The binder covers a largely hydrophobic surface of a TfoX/Sxy family protein from an unclassified Mesorhizobium. This surface is made of methionine-rich strands and loops, with basic side chains around its rim. The binder is a 63-residue miniprotein of three helices. All structures and binding effects described here are computational predictions, not experimental findings.

Target sequence: MVERLRAALGQRAFTEQKMFGGTCFMLNGNMLIGTSKRGLLVRVGKAAHETAAARPHARPMEMGGRAMEGYVHVAPEGTATEADLDSWLDLALAFVETLPPKSKPAKVAKKRM

Starting binder sequence: DEKTFKEYQKKGEKYYKKNQSKKSLRKLINFFYRQLKKYKDNPVIREIALVAIMFLELELEAQ

Predicted starting complex, target first:
């Protein structure tokens, strides 16, 4: 899974964060997709959340029993084919590529408004 | 700060590798939830803490 995601992301400015049994791909500091033996964590955004969570083998990602809007968990069965994985990656990219890059804390950064 | 957060993240990984019981996973989840609140003005730390919680929640559910 990790190698397939690396190949599909290509020359994009992504990083990888290993933690707690998984690997999360970050695009310009924003979470894109996490992978582990439990399946995928896919950041789809609020607009796509309801439709994405209704896909086969998908559900809203939950924290403390509450659904996290914009985040979907996909069971391993939901990425059994190359086409299924590519569909999830494309959905995540369509949202995350619209996000501004994350940077270090702005305590000393000057903002123009 | 990011250096302090990274040190605690490393300690959390060692703790996770030693013990993946429901109680231990809940302690880790609670720790990162507190980091979300503590570092609300640090978008980099908040993003990593959120991802950590999501991986830990999946492991907790699977126990």
């Amino acid at each position: 899974m990790v190698e397939r995601l690396r190949a599909a992301l290509g020359q994009r400015a992504f990083t990888e964060q290993k933690m707690f049994g998984g690997t999360c791909f970050m695009l310009n500091g924003n979470m894109l997709i996490g992978t582990s033996k439990r399946g995928l964590l896919v950041r789809v955004g609020k607009a796509a959340h309801e439709t994405a969570a209704a896909r086969p083998h998908a559900r809203p990602m939950e924290m403390g029993g509450r659904a996290m809007e914009g985040y979907v968990h996909v069971a391993p069965e939901g990425t059994a084919t190359e086409a299924d994985l590519d569909s999830w990656l494309d959905l995540a990219l369509a949202f995350v590529e619209t996000l501004p890059p994350k940077s270090k804390p702005a305590k000393v950064a000057k903002k123009r408004m | 700060d990011e250096k302090t957060f990274k040190e605690y993240q490393k300690k959390g990984e060692k703790y996770y590798k030693k013990n993946q019981s429901k109680k231990s996973l809940r302690k880790l989840i609670n720790f990162f939830y507190r980091q979300l609140k503590k570092y609300k003005d640090n978008p980099v730390i908040r993003e990593i803490a959120l991802v950590a919680i999501m991986f830990l929640e999946l492991e907790l559910e699977a126990q």

Each design makes substitutions in the binder and is compared with the best design so far, initially the starting sequence.

## Design 1

Is the E13→L/Y16→F variant predicted to bind the target more strongly?

Result: Yes, it appears to bind more strongly. In helix 1, E13 touches target M19 and F20 and hydrogen-bonds to the F20 backbone. Leucine gives up that bond but also reaches target K18, while F16 keeps the tyrosine's contact with F20 and adds target G21. Binder L28 meets F20 too. A more hydrophobic surround for this ring probably helps, though the pair does not separate the two contributions. Both substitutions are carried forward.

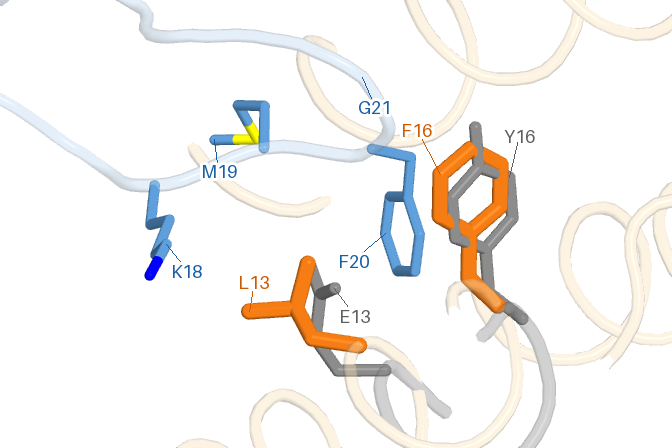
E13→L/Y16→F beside target K18, M19, F20 and G21, with old side chains gray, new ones orange and target residues blue. Throughout, dashed lines are the polar contacts of just the one model drawn; a bond that most other predictions lack is treated as absent in the text.

## Design 2

Would F16→M/A52→Q strengthen the binder's grip?

Result: No, the predicted grip is far weaker. M16 keeps target F20 but loses G21. In helix 3, A52 lies against F20; glutamine adds target M19 and a hydrogen bond to the F20 backbone, while binder F55 loses target F20 and C24. Crowding at position 52 or the missing ring at 16 could be responsible. Neither substitution is kept.

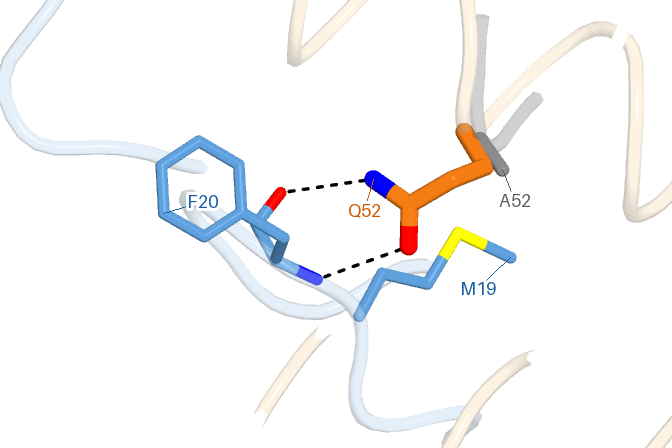
A52→Q with target M19 and F20.

## Design 3

If L13→N were made, would binding suffer?

Result: Yes, binding is expected to suffer. Asparagine restores the hydrogen bond to the target F20 backbone but no longer reaches target K18, and binder F55 loses F20. Nonpolar bulk seems worth more here than that bond, so L13 stays.

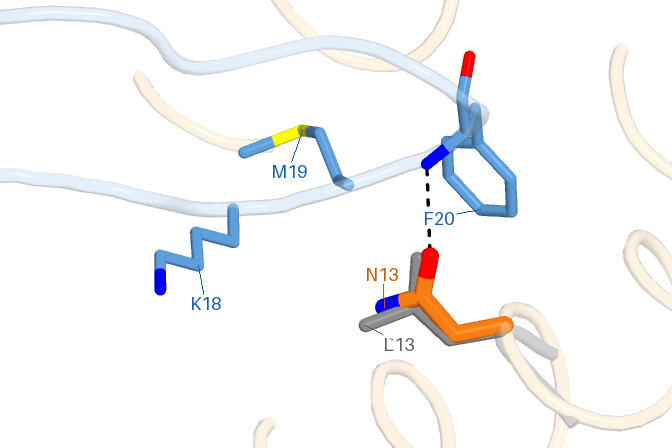
L13→N with target K18, M19 and F20.

## Design 4

Is the E47→I variant predicted to bind more strongly?

Result: No, it appears to bind more weakly. E47, in helix 3, touches target M26, N30 and K102, hydrogen-bonds to the target M31 backbone and forms a salt bridge with target R43. Isoleucine touches only M26 and M31. This short, branched side chain seems a poor fit for a site extending to N30 and K102. E47 stays.

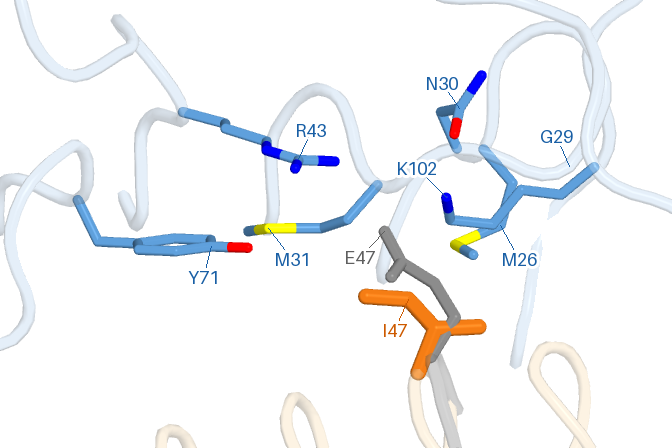
E47→I with target M26, N30, M31, R43 and K102.

## Design 5

Would L13→T tighten the grip on the target?

Result: No, it weakens the modelled grip. Leucine spans target K18, M19 and F20, whereas threonine only grazes F20. Binder L28 and F55 also lose F20, suggesting that a small polar residue leaves the ring poorly enclosed. L13 is retained.

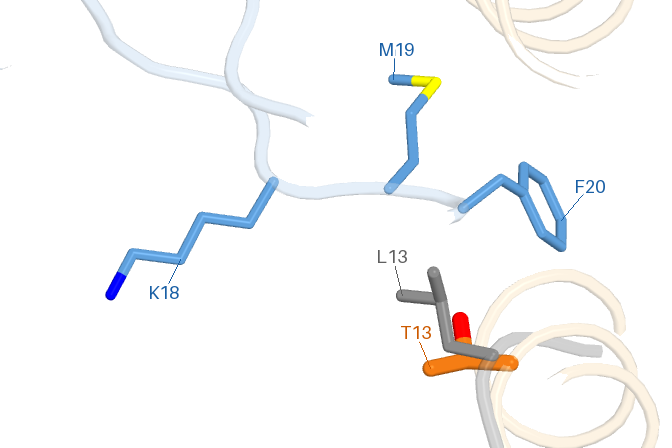
L13→T beside target K18, M19 and F20.

## Design 6

If F16→E were made, would binding suffer?

Result: Yes, predicted binding suffers. Phenylalanine rests against target F20 and G21, but glutamate merely brushes G21. Binder K11 and Y15 now meet F20, apparently without making up the loss. A charged group is probably a poor neighbor for this ring, and F16 stays.

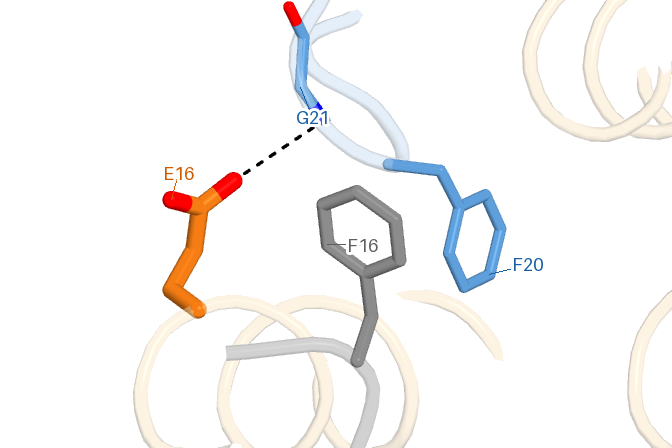
F16→E near target F20 and G21, with the old binder laid onto the new pose.

## Design 7

Is the M54→I/A62→D variant predicted to bind more strongly?

Result: No, it appears to bind far more weakly. M54, in helix 3, nestles among target M31, L41, M61, M63 and Y71. Isoleucine loses M31 and M63 and picks up target M68. Near the helix end, D62 keeps alanine's contact with target R38 and adds a salt bridge. Poorer filling of the hydrophobic pocket is a plausible cause, but neither substitution is isolated. Both are dropped.

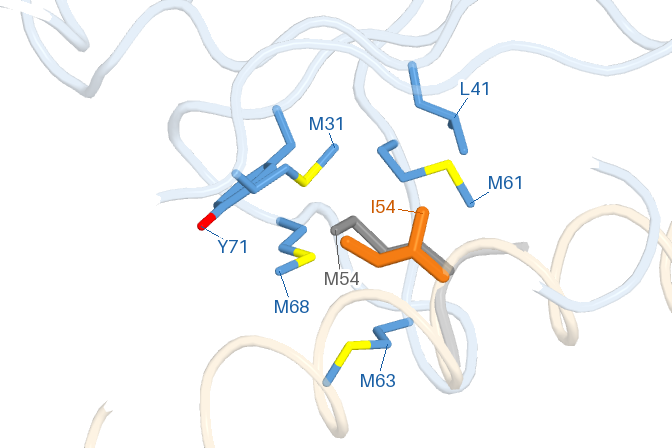
M54→I among target M31, L41, M61, M63, M68 and Y71.

## Design 8

Would E47→M strengthen the grip?

Result: No, predicted binding stays roughly where it was. Methionine gives up the salt bridge to target R43 and the hydrogen bond to the target M31 backbone, yet lies against target N30, M31 and K102. Unlike isoleucine, it is flexible and unbranched, so its fit may offset the lost polar bonds. E47 remains.

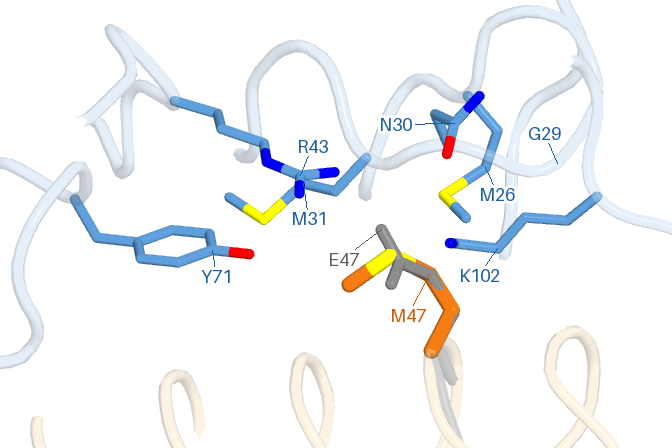
E47→M with target N30, M31, R43 and K102.

## Design 9

If V51→I were made, would binding suffer?

Result: No, it is expected to hold steady. V51, in helix 3, sits against target M19, C24 and M31. Isoleucine keeps these and adds target M26, while binder I48 loses target Q17. The extra carbon seems to fit without any net benefit, so V51 stays.

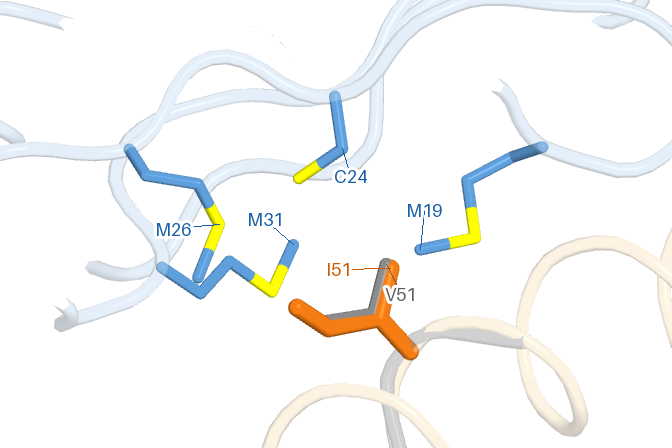
V51→I among target M19, C24, M26 and M31.

## Design 10

Is the Q9→L variant predicted to bind more strongly?

Result: Yes, it appears to bind more strongly. Q9, in helix 1, only skims target Q17, K18 and M19. Leucine instead settles against target F20, probably shielding more of the ring from water. The gain comes despite a lost salt bridge between binder E2 and target K104. With L9 carried forward, this becomes the best design so far.

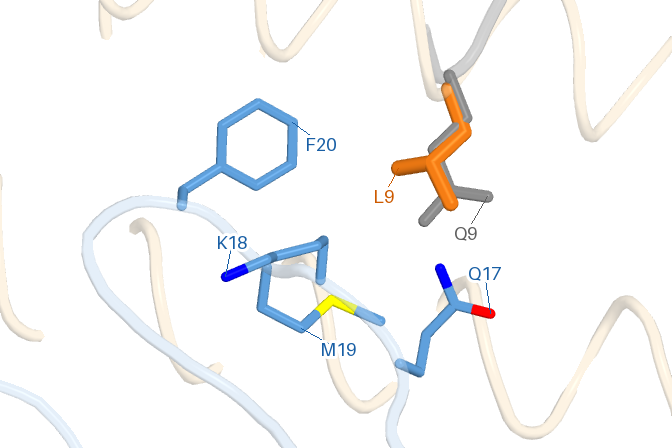
Q9→L beside target Q17, K18, M19 and F20.

## Design 11

Would M54→W strengthen the binder's hold?

Result: No, the computed hold is weaker. Tryptophan keeps methionine's contacts with target M31, M61, M63 and Y71 but trades target L41 for M68, and binder E57 loses its contact with M63. The rigid ring may fit this pocket less well than a chain that can bend. M54 stays.

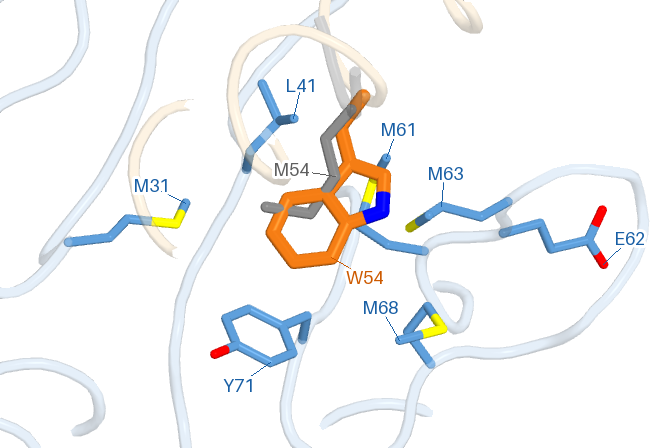
M54→W among target M31, L41, M61, M63, M68 and Y71.

## Design 12

If F16→Y were made, would binding suffer?

Result: No, the prediction holds steady. Tyrosine touches target F20 and G21 just as phenylalanine does, so the ring seems to matter more than the hydroxyl. This also suggests that L13 supplied most of the gain in design 1. F16 is retained.

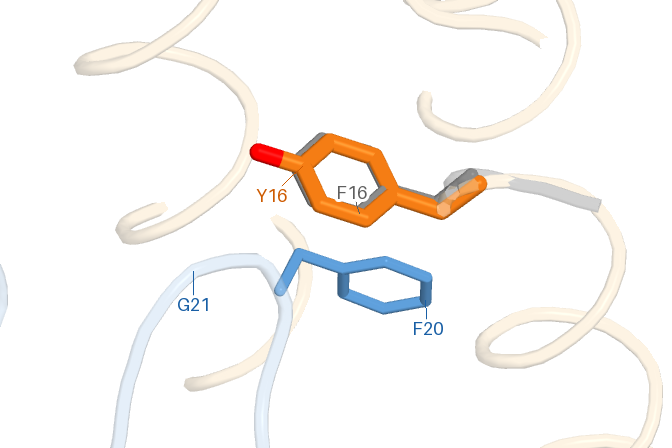
F16→Y beside target F20 and G21.

## Design 13

Is the Y33→W/E59→R variant predicted to bind more strongly?

Result: No, it appears to bind more weakly. In helix 2, W33 touches target M63 as tyrosine does. In helix 3, R59 replaces glutamate's salt bridge to target R38 with a nearby positive charge. Repulsion is a likely cause, though the tryptophan may contribute. Neither substitution is kept.

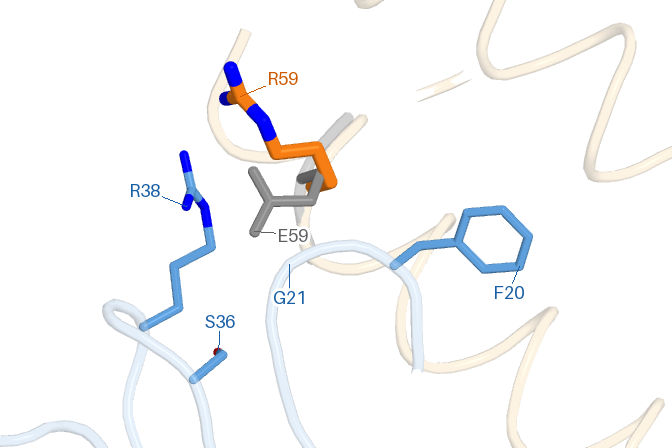
E59→R near target S36 and R38.

## Design 14

Would Y33→M/F55→L strengthen the grip?

Result: No, the modelled grip is much weaker. M33 preserves the contact with target M63. F55, in helix 3, fills a broad site lined by target M19, F20, G22, T23, C24, G34, S36 and L41, of which leucine reaches only M19 and L41. Binder M54 and L58 lose contacts as well. An underfilled site is the likeliest explanation, although F55→L is not tested alone. Both substitutions are dropped.

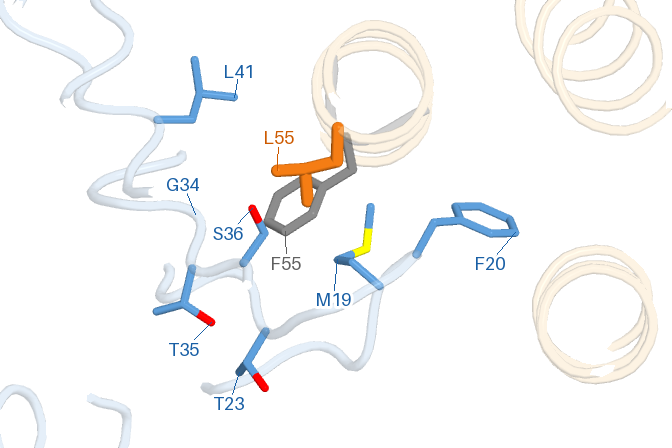
F55→L with target M19, F20, T23, G34, S36 and L41.

## Design 15

If K6→A/M54→W were made, would binding suffer?

Result: Yes, it is predicted to suffer. Position 6, in helix 1, has no lasting target contact as either lysine or alanine. W54 again lacks methionine's contact with target L41, and binder E57 again loses target M63. Since M54→W alone also weakens predicted binding, it probably accounts for this outcome. K6 and M54 stay.

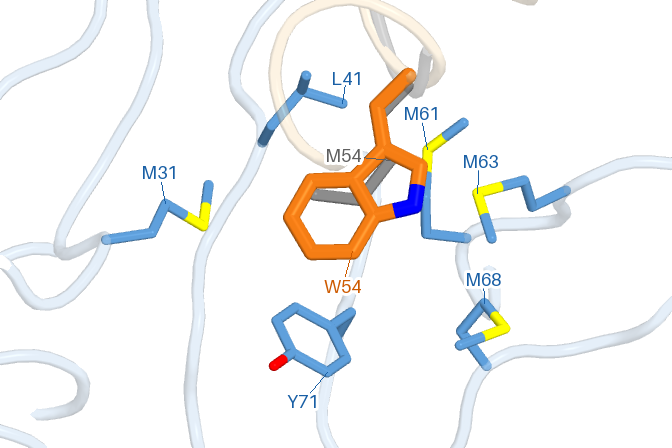
M54→W with target M31, L41, M61, M63 and Y71.

## Design 16

Is the E59→S variant predicted to bind more strongly?

Result: No, it appears comparable. Serine abandons the salt bridge to target R38 and makes only glancing contact with target F20. That bridge therefore seems dispensable, perhaps because water competes for charges at the rim. If position 59 is behind the loss in design 13, repulsion explains it better than the missing bridge does. E59 remains.

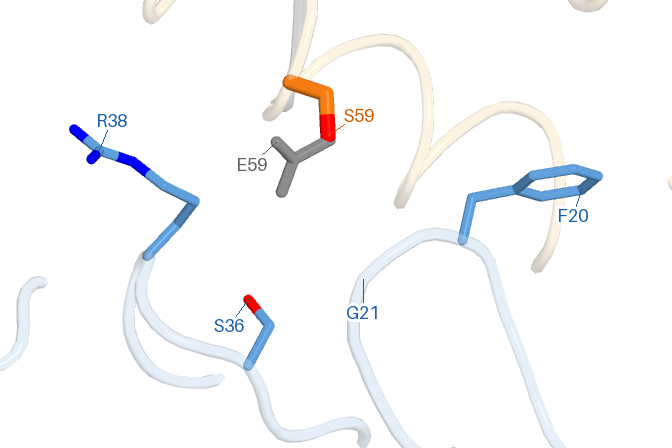
E59→S near target F20, S36 and R38.

## Design 17

Would L13→E/S24→A strengthen the grip?

Result: No, it weakens the predicted grip. Position 24, in helix 2, has no persistent target contact before or after. Glutamate keeps target M19 and hydrogen-bonds to the target F20 backbone, but loses leucine's nonpolar contacts with F20 and K18. Binder F55 loses F20 too. The resemblance to the other polar replacements points to position 13, though S24→A is not tested separately. Neither is kept.

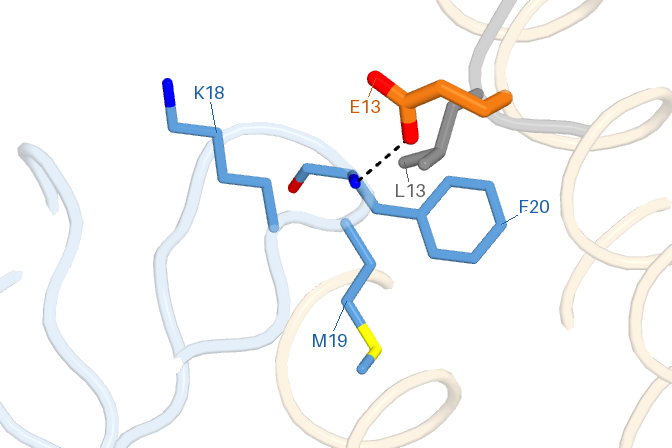
L13→E with target K18, M19 and F20.

## Design 18

If E47→F were made, would binding suffer?

Result: Yes, computed binding suffers. In the best design so far, E47 forms salt bridges with target R43 and K102 and a hydrogen bond to the target M31 backbone. Phenylalanine touches target M26, N30 and M31 but makes none of those bonds, and both it and binder P43 lose K102. Isoleucine also misses K102 whereas methionine reaches it, which hints that this contact matters. E47 stays.

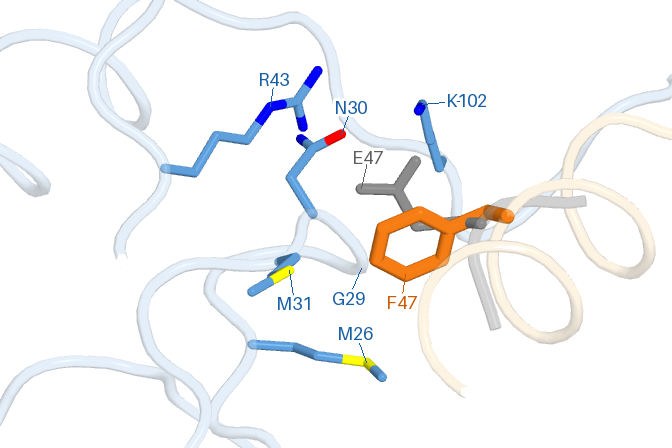
E47→F with target M26, N30, M31, R43 and K102.

## Design 19

With L9 now present, is the L13→N variant predicted to bind more strongly?

Result: No, it again appears to bind more weakly. As in design 3, asparagine gains the hydrogen bond to the target F20 backbone but loses target K18, and binder F55 parts from F20. The nearby L9 does not seem to replace the nonpolar bulk at position 13, so L13 is retained.

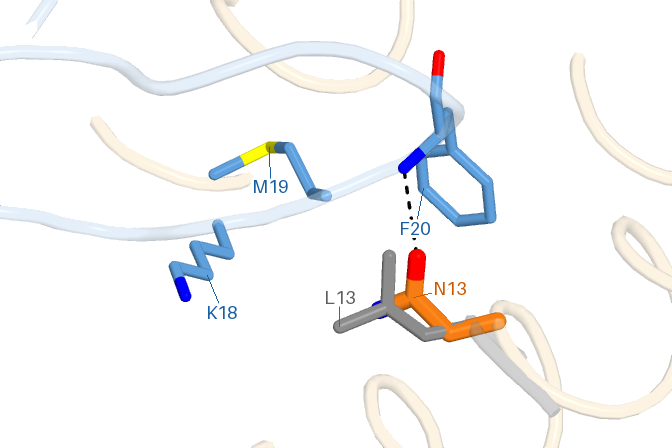
L13→N next to target K18, M19 and F20.

## What the predictions favor

The best design overall is design 10, which carries Q9→L/E13→L/Y16→F. Its interface is modelled with confidence, and it is predicted to bind more strongly than the starting binder.

Final binder sequence: DEKTFKEYLKKGLKYFKKNQSKKSLRKLINFFYRQLKKYKDNPVIREIALVAIMFLELELEAQ

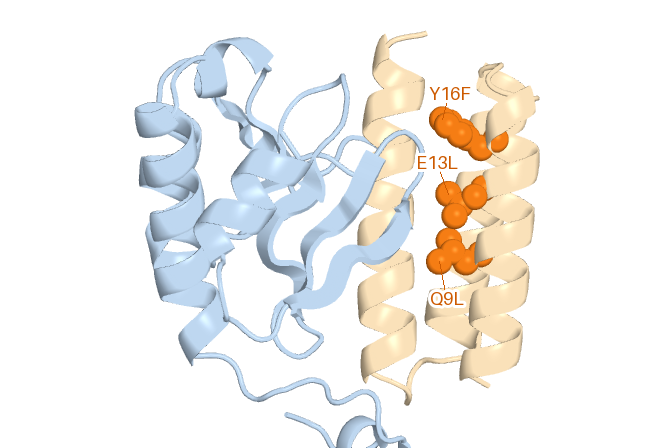
The whole final complex, with the target pale blue, the binder pale orange and side chains that differ from the start as orange spheres.

The predictions favor a hydrophobic enclosure around target F20, with leucines at binder positions 9 and 13 and either phenylalanine or tyrosine at 16. They disfavor polar residues at 13, even those that hydrogen-bond to the target backbone, and glutamate at 16. Alanine is the safer choice at 52, although glutamine is tested there only in a pair.

Binder helix 3 carries most of the remaining interface. The models favor valine or isoleucine at 51 and a flexible methionine at 54, in the pocket formed by target M31, L41, M61, M63 and Y71. Phenylalanine at 55 fills the neighboring site. Tryptophan at 54 is disfavored, and paired substitutions suggest avoiding isoleucine at 54 and leucine at 55.

At the basic rim, the predictions favor a long, unbranched side chain at binder position 47 that reaches target K102: glutamate or methionine rather than isoleucine or phenylalanine. Position 59 accepts glutamate or serine, but a positive charge there, beside target R38, is probably best avoided.